Substitutions in an antibody Fv against a Laceyella protein

The target was a carboxypeptidase regulatory-like domain-containing protein from Laceyella.

Target sequence: MMRTPTPLILLLCCLLSACGGTAETANPHPSAMPEQASPPKALTDVSGQVLDQLGNPLPGVIVTPIPTGSHPVALPRIVRYTDANGKFTWPVPPGTYDFTFQCNGYLGQRISVDTTKTKAPITVRLMPAK

Starting Fv, numbered sequentially along each chain: VH: QVQLVQSGAEVKKPGSSVKVSCKASGGSFSLSGISWVRQAPGQGLEYLGWIAVVNGYTKYNEKFKGRVTITADKSTSTAYMELSSLRSEDTAVYYCARKSVTDDPSDDDEYWGQGTMVTVSS VL: DVVMTQSPLSLPVTLGQPASISCRSSQSLLFSDGNTYLYWFQQRPGQSPRRLIYKASNRDSGVPDRFSGSGSGTDFTLKISRVEAEDVGVYYCMQGFYLQPTFGQGTKLEIK

In silico complex, binder last:
Amino acid sequence: MMRTPTPLILLLCCLLSACGGTAETANPHPSAMPEQASPPKALTDVSGQVLDQLGNPLPGVIVTPIPTGSHPVALPRIVRYTDANGKFTWPVPPGTYDFTFQCNGYLGQRISVDTTKTKAPITVRLMPAK
Amino acid sequence: QVQLVQSGAEVKKPGSSVKVSCKASGGSFSLSGISWVRQAPGQGLEYLGWIAVVNGYTKYNEKFKGRVTITADKSTSTAYMELSSLRSEDTAVYYCARKSVTDDPSDDDEYWGQGTMVTVSS
Amino acid sequence: DVVMTQSPLSLPVTLGQPASISCRSSQSLLFSDGNTYLYWFQQRPGQSPRRLIYKASNRDSGVPDRFSGSGSGTDFTLKISRVEAEDVGVYYCMQGFYLQPTFGQGTKLEIK
Repeated sequence: MMRTPTPLILLLCCLLSACGGTAETANPHPSAMPEQASPPKALTDVSGQVLDQLGNPLPGVIVTPIPTGSHPVALPRIVRYTDANGKFTWPVPPGTYDFTFQCNGYLGQRISVDTTKTKAPITVRLMPAK
Repeated sequence: QVQLVQSGAEVKKPGSSVKVSCKASGGSFSLSGISWVRQAPGQGLEYLGWIAVVNGYTKYNEKFKGRVTITADKSTSTAYMELSSLRSEDTAVYYCARKSVTDDPSDDDEYWGQGTMVTVSS
Repeated sequence: DVVMTQSPLSLPVTLGQPASISCRSSQSLLFSDGNTYLYWFQQRPGQSPRRLIYKASNRDSGVPDRFSGSGSGTDFTLKISRVEAEDVGVYYCMQGFYLQPTFGQGTKLEIK
């Protein structure tokens, strides 16, 4: 069992415990992004779904890219969350990353991604911490 | 509301190490990014490094060539910054600062500790 | 390495008059989410820094509305519409876009 909230917080509906029970909005990337005029560098989406050991979607999982290449990478210091269906999208500059997945009550996971080689959404399974 | 309380002032000799603590109360420590910033007397702000508490990821200012180590202990809600091989130019006030690593507007404020004076002298 | 350059470095201002501080980033701070990761801090004499403005133009809680931030991409401005005595201190811009934030040199605001 996850302990407390998602939300963040919060939990998509309660205490921080089901990773919460609420993915508090791991809000999708704001749709107010300008129409391709501003960022000149192509960003690529790393997307996927996080499931528990039984195949159920895990909302509110904290998803963090860690750059592993030697080049500087332009990322804000934020994390994103899986939505109610366990899905996430992370727009990142092309390169290599270790994506980490953290959810209360579950063992964390770390997945290596090379954005030039992997285009399909990734599936991540988290095992209960006990 | 979040409060950050740092450990007390230190006087150190060149070549030694210092470890400054930053205890957080209020808010969610696990969702914190803890930054360490220093300010030499009469000088501007200089970034040392940062930790995302949730997964332990750290990023350091390369100027320090591996002399800085930042850690966090979730069980005590305390972050630490250790600076080794101290030199006289490391004399400064060292600050910790907390900001949520989420983009949640309701938890977007940034909080600073009171600062820790570290004096390095022979 | 993103370089943040402030101007001016010293800013004497008469009480009640406006003040303006410029900050330039060596790289764009606009991210694909539409946010611009530029921040302004105030450090009053003898105090810890305090964030005033986040994401280029948003005031933090408790910051008076005489402070405003603006700018695009690489060029940013902090404005104080009417300077008060409590505004004395050093102002820093900072980029929080890259995983290693960097500060501008600071602008010392003084009452003349």

All structures and binding outcomes here were predicted computationally, and none was measured.

1. Heavy-chain L31M replaced a CDR-H1 leucine that grazed target Ile62 and Tyr81. The substitution was predicted to be unfavorable for binding, so the starting design remained the template, the best design so far. No reliable pose emerged to explain the loss.

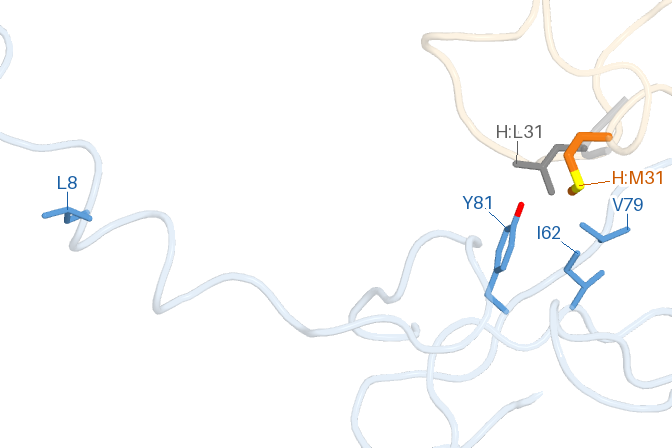
Heavy-chain L31M near target Ile62, Val79 and Tyr81, with the old side chain gray, the new one orange and target residues blue. These views use one predicted model apiece and draw its polar contacts as dashes; a bond that most other predictions lack is treated as absent in the text.

2. Heavy-chain L31Y put an aromatic ring at the same position beside target Ile62 and Tyr81. Predicted affinity decreased relative to the template. The pose was again uncertain, but both results suggested that leucine fitted better than a longer side chain.

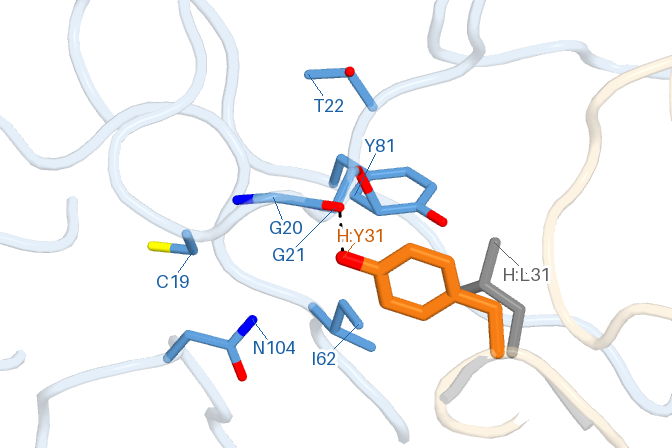
Heavy-chain L31Y with target Ile62, Tyr81 and Asn104.

3. Heavy-chain S35T + light-chain S32G changed two serines, the first hydrogen-bonded to target Arg77 and the second brushing target Pro39 and Leu43. In the modelled complex, this design bound about as favorably as the template, which was kept. The pose shifted, but threonine, also a hydroxyl bearer, preserved the hydrogen bond, while glycine lightly touched target Pro40 and Leu43.

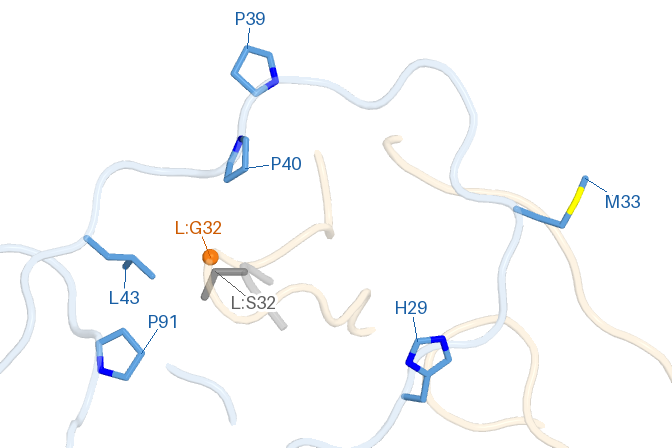
Light-chain S32G with target Pro39, Pro40 and Leu43.

4. Light-chain Y37N + G96K replaced a tyrosine resting on target Pro76 and a glycine without steady target contact. The pair weakened predicted affinity and gave no dependable pose. Either losing the ring against proline or crowding CDR-L3 with lysine could have been responsible.

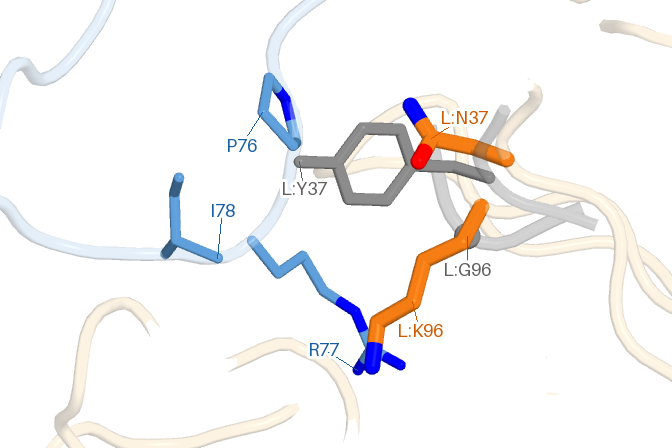
Light-chain Y37N + G96K laid onto the template's pose, with target Pro76, Arg77 and Ile78.

5. Heavy-chain Y57W + V101Y enlarged a tyrosine lying against target Ile66 and a valine that held target Val79 through packing and a backbone hydrogen bond. The change seemed to hurt predicted binding. The Fv could not be placed reliably, and excess bulk at either site was a possible cause.

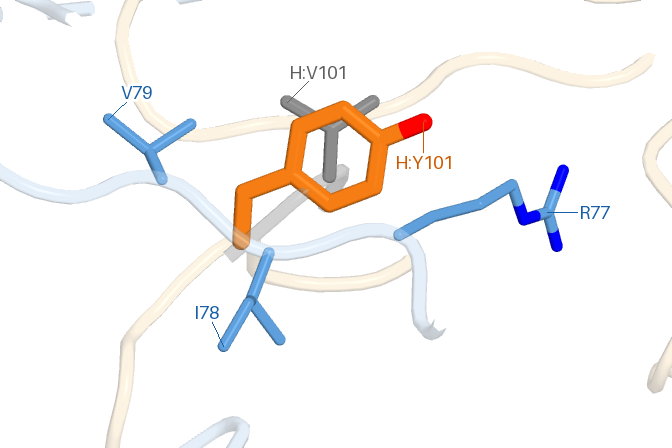
Heavy-chain V101Y with target Arg77, Ile78 and Val79.

6. Heavy-chain Y57T + light-chain G34F shortened the tyrosine on target Ile66 and added a ring to a glycine that skimmed target Met33. The combination was computed to be unfavorable for binding. With no trustworthy pose, lost packing could not be distinguished from a disturbed CDR-L1 loop.

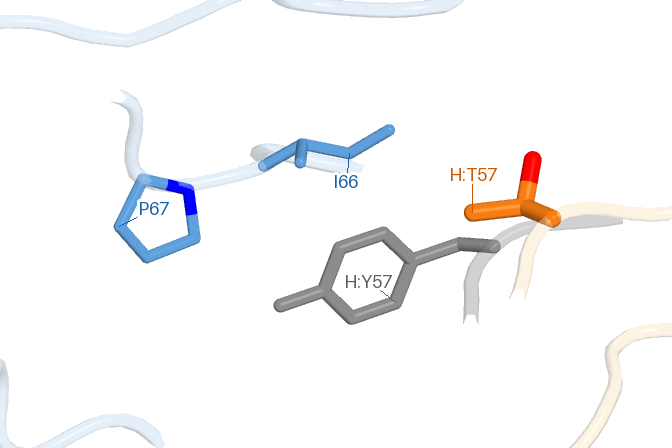
Heavy-chain Y57T laid onto the template's pose, with target Ile66 and Pro67.

7. Heavy-chain V101A + light-chain L99Q trimmed the valine on target Val79 and swapped the leucine on target Pro67 for a polar residue. Predicted affinity fell below the template's. The geometry was unresolved, although both substitutions removed nonpolar surface that may have supported the interface.

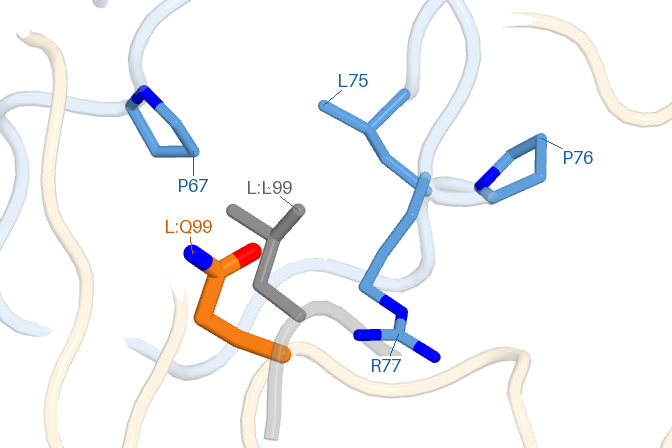
Light-chain L99Q laid onto the template's pose, with target Pro67, Leu75 and Arg77.

8. Light-chain F97L replaced a CDR-L3 phenylalanine that sat against target Ala74. In the modelled complex, this design bound more favorably, and it became the template. Leucine contacted target Ala74 and Pro76 and formed a backbone hydrogen bond with target Leu75, perhaps because the smaller side chain let the main chains approach. Light-chain Leu30 also reached target Gln36, while heavy-chain Asn55 left target Gln102.

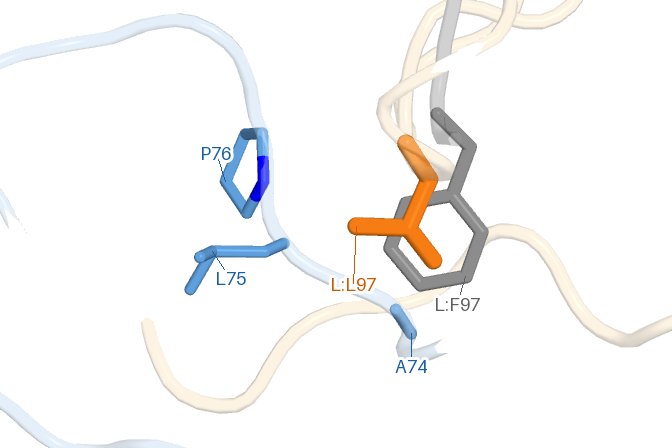
Light-chain F97L with target Ala74, Leu75 and Pro76.

9. Heavy-chain T102S + light-chain Y98V altered a threonine against target Tyr81 and a tyrosine that covered target Val73 and Ala74 and hydrogen-bonded to target Lys41. The pair greatly weakened predicted affinity, leaving no credible pose. Valine's lack of reach and of a hydroxyl was a plausible cause, though that substitution was not isolated.

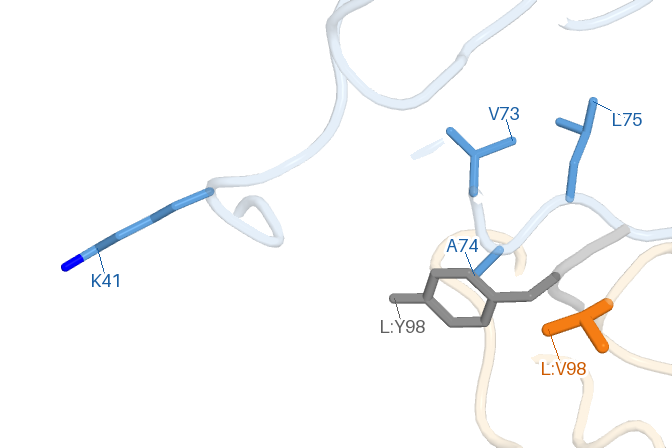
Light-chain Y98V with target Lys41, Val73 and Ala74.

10. Heavy-chain T102G removed the side chain on target Tyr81 altogether. The change seemed to do little to predicted binding and was not retained. Glycine only grazed target Val79, and light-chain Leu30 lost target Gln36. The threonine therefore appeared dispensable, pointing toward the tyrosine as the costlier loss in design 9.

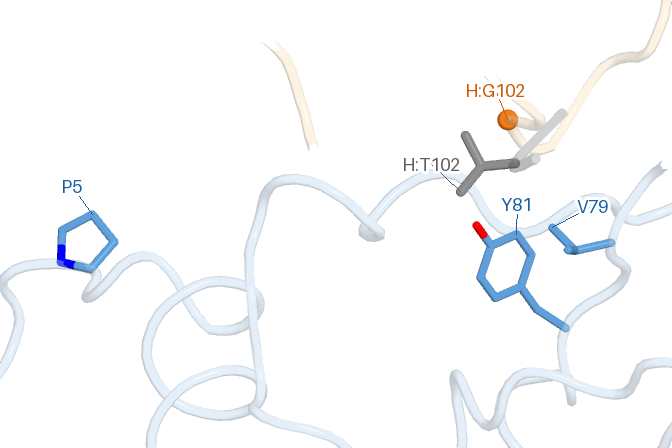
Heavy-chain T102G with target Val79 and Tyr81.

11. Heavy-chain V101L lengthened the CDR-H3 residue paired with target Val79. It was predicted to be strongly favorable for binding and entered the template. In a shifted pose, leucine kept the packing and backbone bond to Val79 and also reached target Arg77. Heavy-chain Lys99 gained a hydrogen bond to that arginine's backbone, and heavy-chain Asn55 settled against target Thr100. The extra carbon probably filled space that valine had left open.

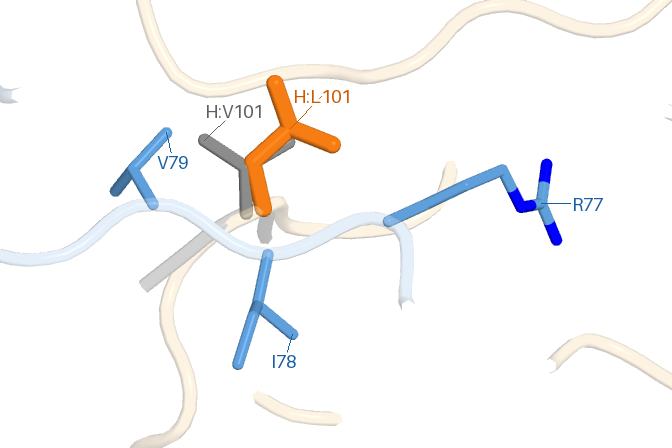
Heavy-chain V101L with target Arg77, Ile78 and Val79.

12. Heavy-chain L101E + light-chain S32A replaced that leucine on target Arg77 and Val79, along with a serine against target Leu43. Predicted affinity dropped far below the template's. Alanine kept its contact, but the pose moved and glutamate scarcely met either of leucine's partners. Heavy-chain Lys99 lost its hydrogen bond, and heavy-chain Asp103 traded packing on target Ile78 for a salt bridge to target Arg80. Despite the neighboring arginine, the leucine's site apparently needed hydrocarbon more than charge.

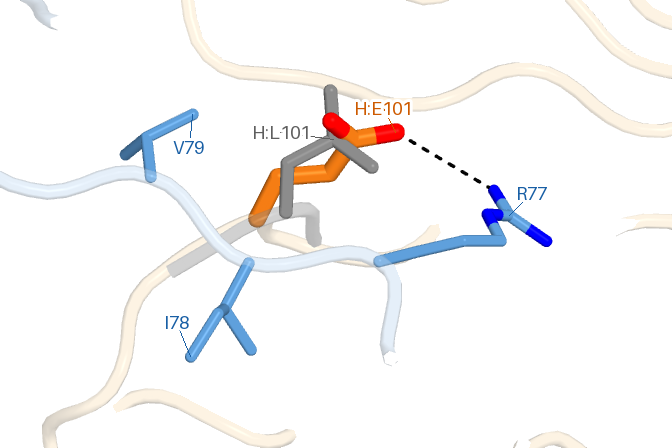
Heavy-chain L101E with target Arg77, Ile78 and Val79.

13. Light-chain D33N + P101D changed an aspartate that by then had no steady contact and a proline lying against target Arg77. In the modelled complex, this design bound more favorably, and both substitutions were carried forward. Light-chain Asp101 formed a salt bridge with Arg77, the likelier though unproven contributor, since Asn33 on that chain remained unengaged. As the pose shifted, light-chain Phe31 and Leu97 closed onto target Leu75, whose backbone bond passed from light-chain Leu97 to Leu99. Heavy-chain Lys99 lost its bond to the arginine.

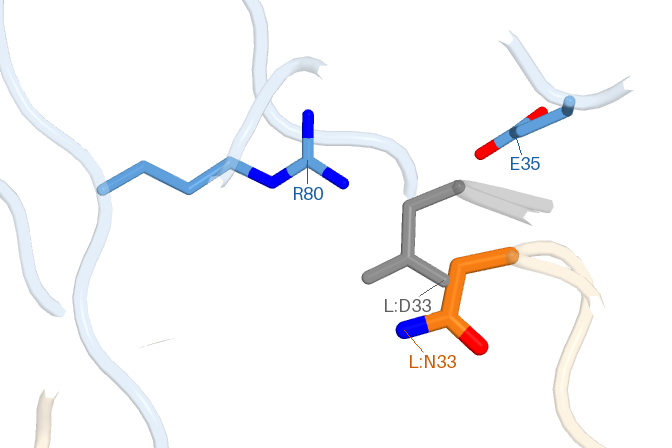
Light-chain D33N with target Glu35 and Arg80.

14. Heavy-chain A52Y + D109F placed rings at two positions lacking steady target contact. The pair improved predicted affinity and joined the template. In an adjusted pose, Tyr52 lay across target Thr64, Ile66 and Arg77, whereas Phe109 only brushed the arginine. Heavy-chain Lys99 re-engaged Arg77 and light-chain Leu30 met target Ser38, while heavy-chain Ser35 and light-chain Leu99 lost hydrogen bonds and light-chain Ser32 left target Leu43. The tyrosine plausibly filled a gap, but neither substitution was tested alone.

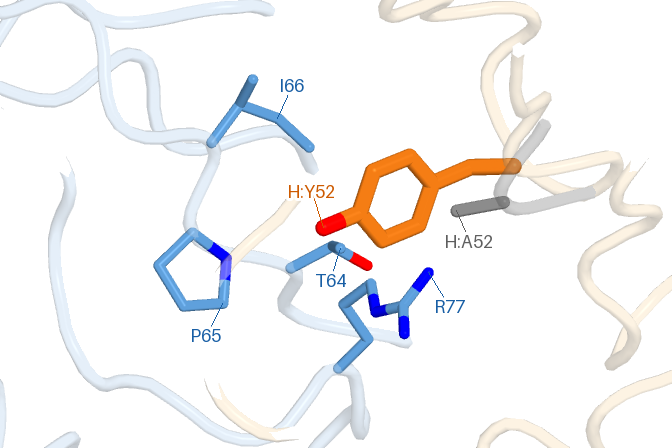
Heavy-chain A52Y with target Thr64, Ile66 and Arg77.

15. Heavy-chain Y52W + Y57E replaced that tyrosine on target Thr64, Ile66 and Arg77, and another that shared Ile66. The change seemed to hurt predicted binding severely. Tryptophan lost the arginine, while glutamate touched target Ile66 and Thr100 and formed a salt bridge with target Arg110. Light-chain Leu99 gained a hydrogen bond to target Arg77, but heavy-chain Leu31, Val54 and Asn55 lost packing on the target's strands. The new polar bonds apparently could not offset the poorer fit.

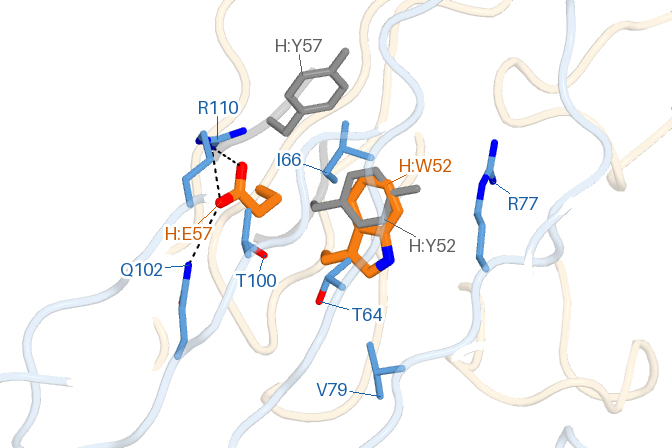
Heavy-chain Y52W + Y57E with target Thr64, Ile66, Arg77, Thr100 and Arg110.

16. Light-chain Q27Y changed a CDR-L1 glutamine with no stable target contact. It was predicted to be roughly neutral for binding and was not kept. Tyrosine likewise found no partner, which may explain the result, although light-chain Leu30 and Phe31 lost some packing.

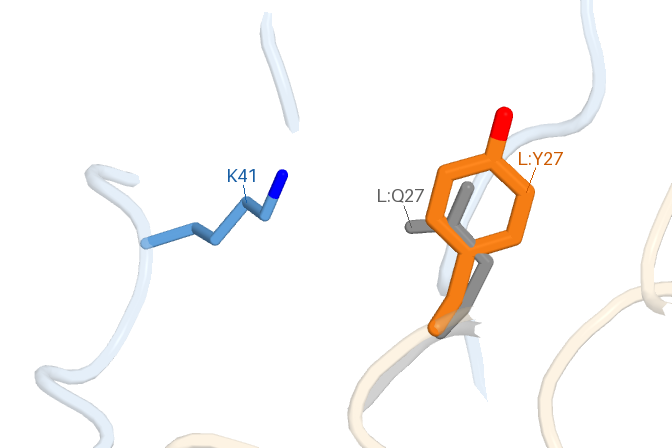
Light-chain Q27Y with target Lys41.

17. Heavy-chain V54T + light-chain F31I altered a valine against target Ile62 and Gln102 and a phenylalanine spanning target Leu43, Ala74, Leu75 and Pro76. Predicted affinity decreased sharply relative to the template. The pose moved, threonine merely grazed Ile62, and the new isoleucine held no steady contact. Lost nonpolar packing at one or both sites probably outweighed a new salt bridge from heavy-chain Asp108 to target Arg77.

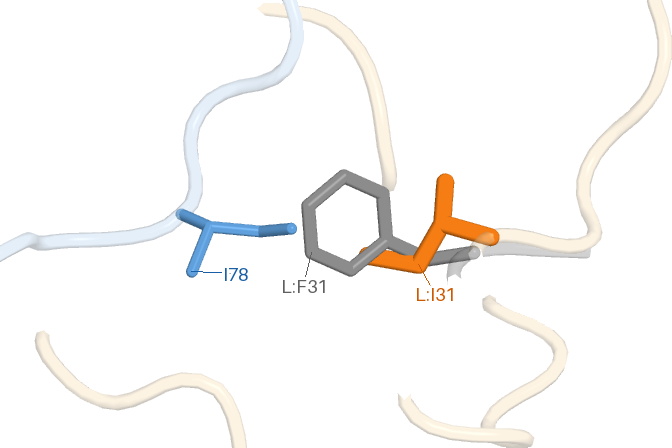
Light-chain F31I with target Ile78, the template laid onto the new pose.

Design 14 was the best overall, with a confidently modelled interface and far better predicted binding than the start. It carried heavy-chain A52Y + V101L + D109F and light-chain D33N + F97L + P101D.

Final sequence: VH: QVQLVQSGAEVKKPGSSVKVSCKASGGSFSLSGISWVRQAPGQGLEYLGWIYVVNGYTKYNEKFKGRVTITADKSTSTAYMELSSLRSEDTAVYYCARKSLTDDPSDDFEYWGQGTMVTVSS VL: DVVMTQSPLSLPVTLGQPASISCRSSQSLLFSNGNTYLYWFQQRPGQSPRRLIYKASNRDSGVPDRFSGSGSGTDFTLKISRVEAEDVGVYYCMQGLYLQDTFGQGTKLEIK

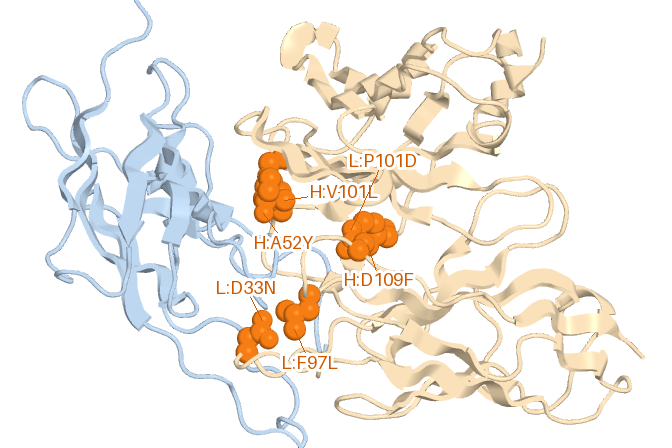
The whole final complex, with the target pale blue, the binder pale orange and side chains that differ from the start as orange spheres.

The predictions favored a binder that enclosed the target loop from Pro72 to Val79. Target Arg77 was central, packed by heavy-chain Trp50, Tyr52, Lys99 and Leu101 and paired with an acid at light-chain position 101. The clearest evidence supported leucine at heavy-chain 101 and light-chain 97, each combining aliphatic packing with a backbone hydrogen bond in the final model. Paired substitutions suggested, less directly, keeping aromatic rings at light-chain 31, 37 and 98 along the loop, and heavy-chain Tyr52, Val54 and Tyr57 over the adjoining strands.

The predictions disfavored methionine or tyrosine in place of heavy-chain Leu31, and designs with a tiny, aromatic or acidic residue at heavy-chain 101. They also disfavored designs that gained a salt bridge while giving up broad nonpolar packing.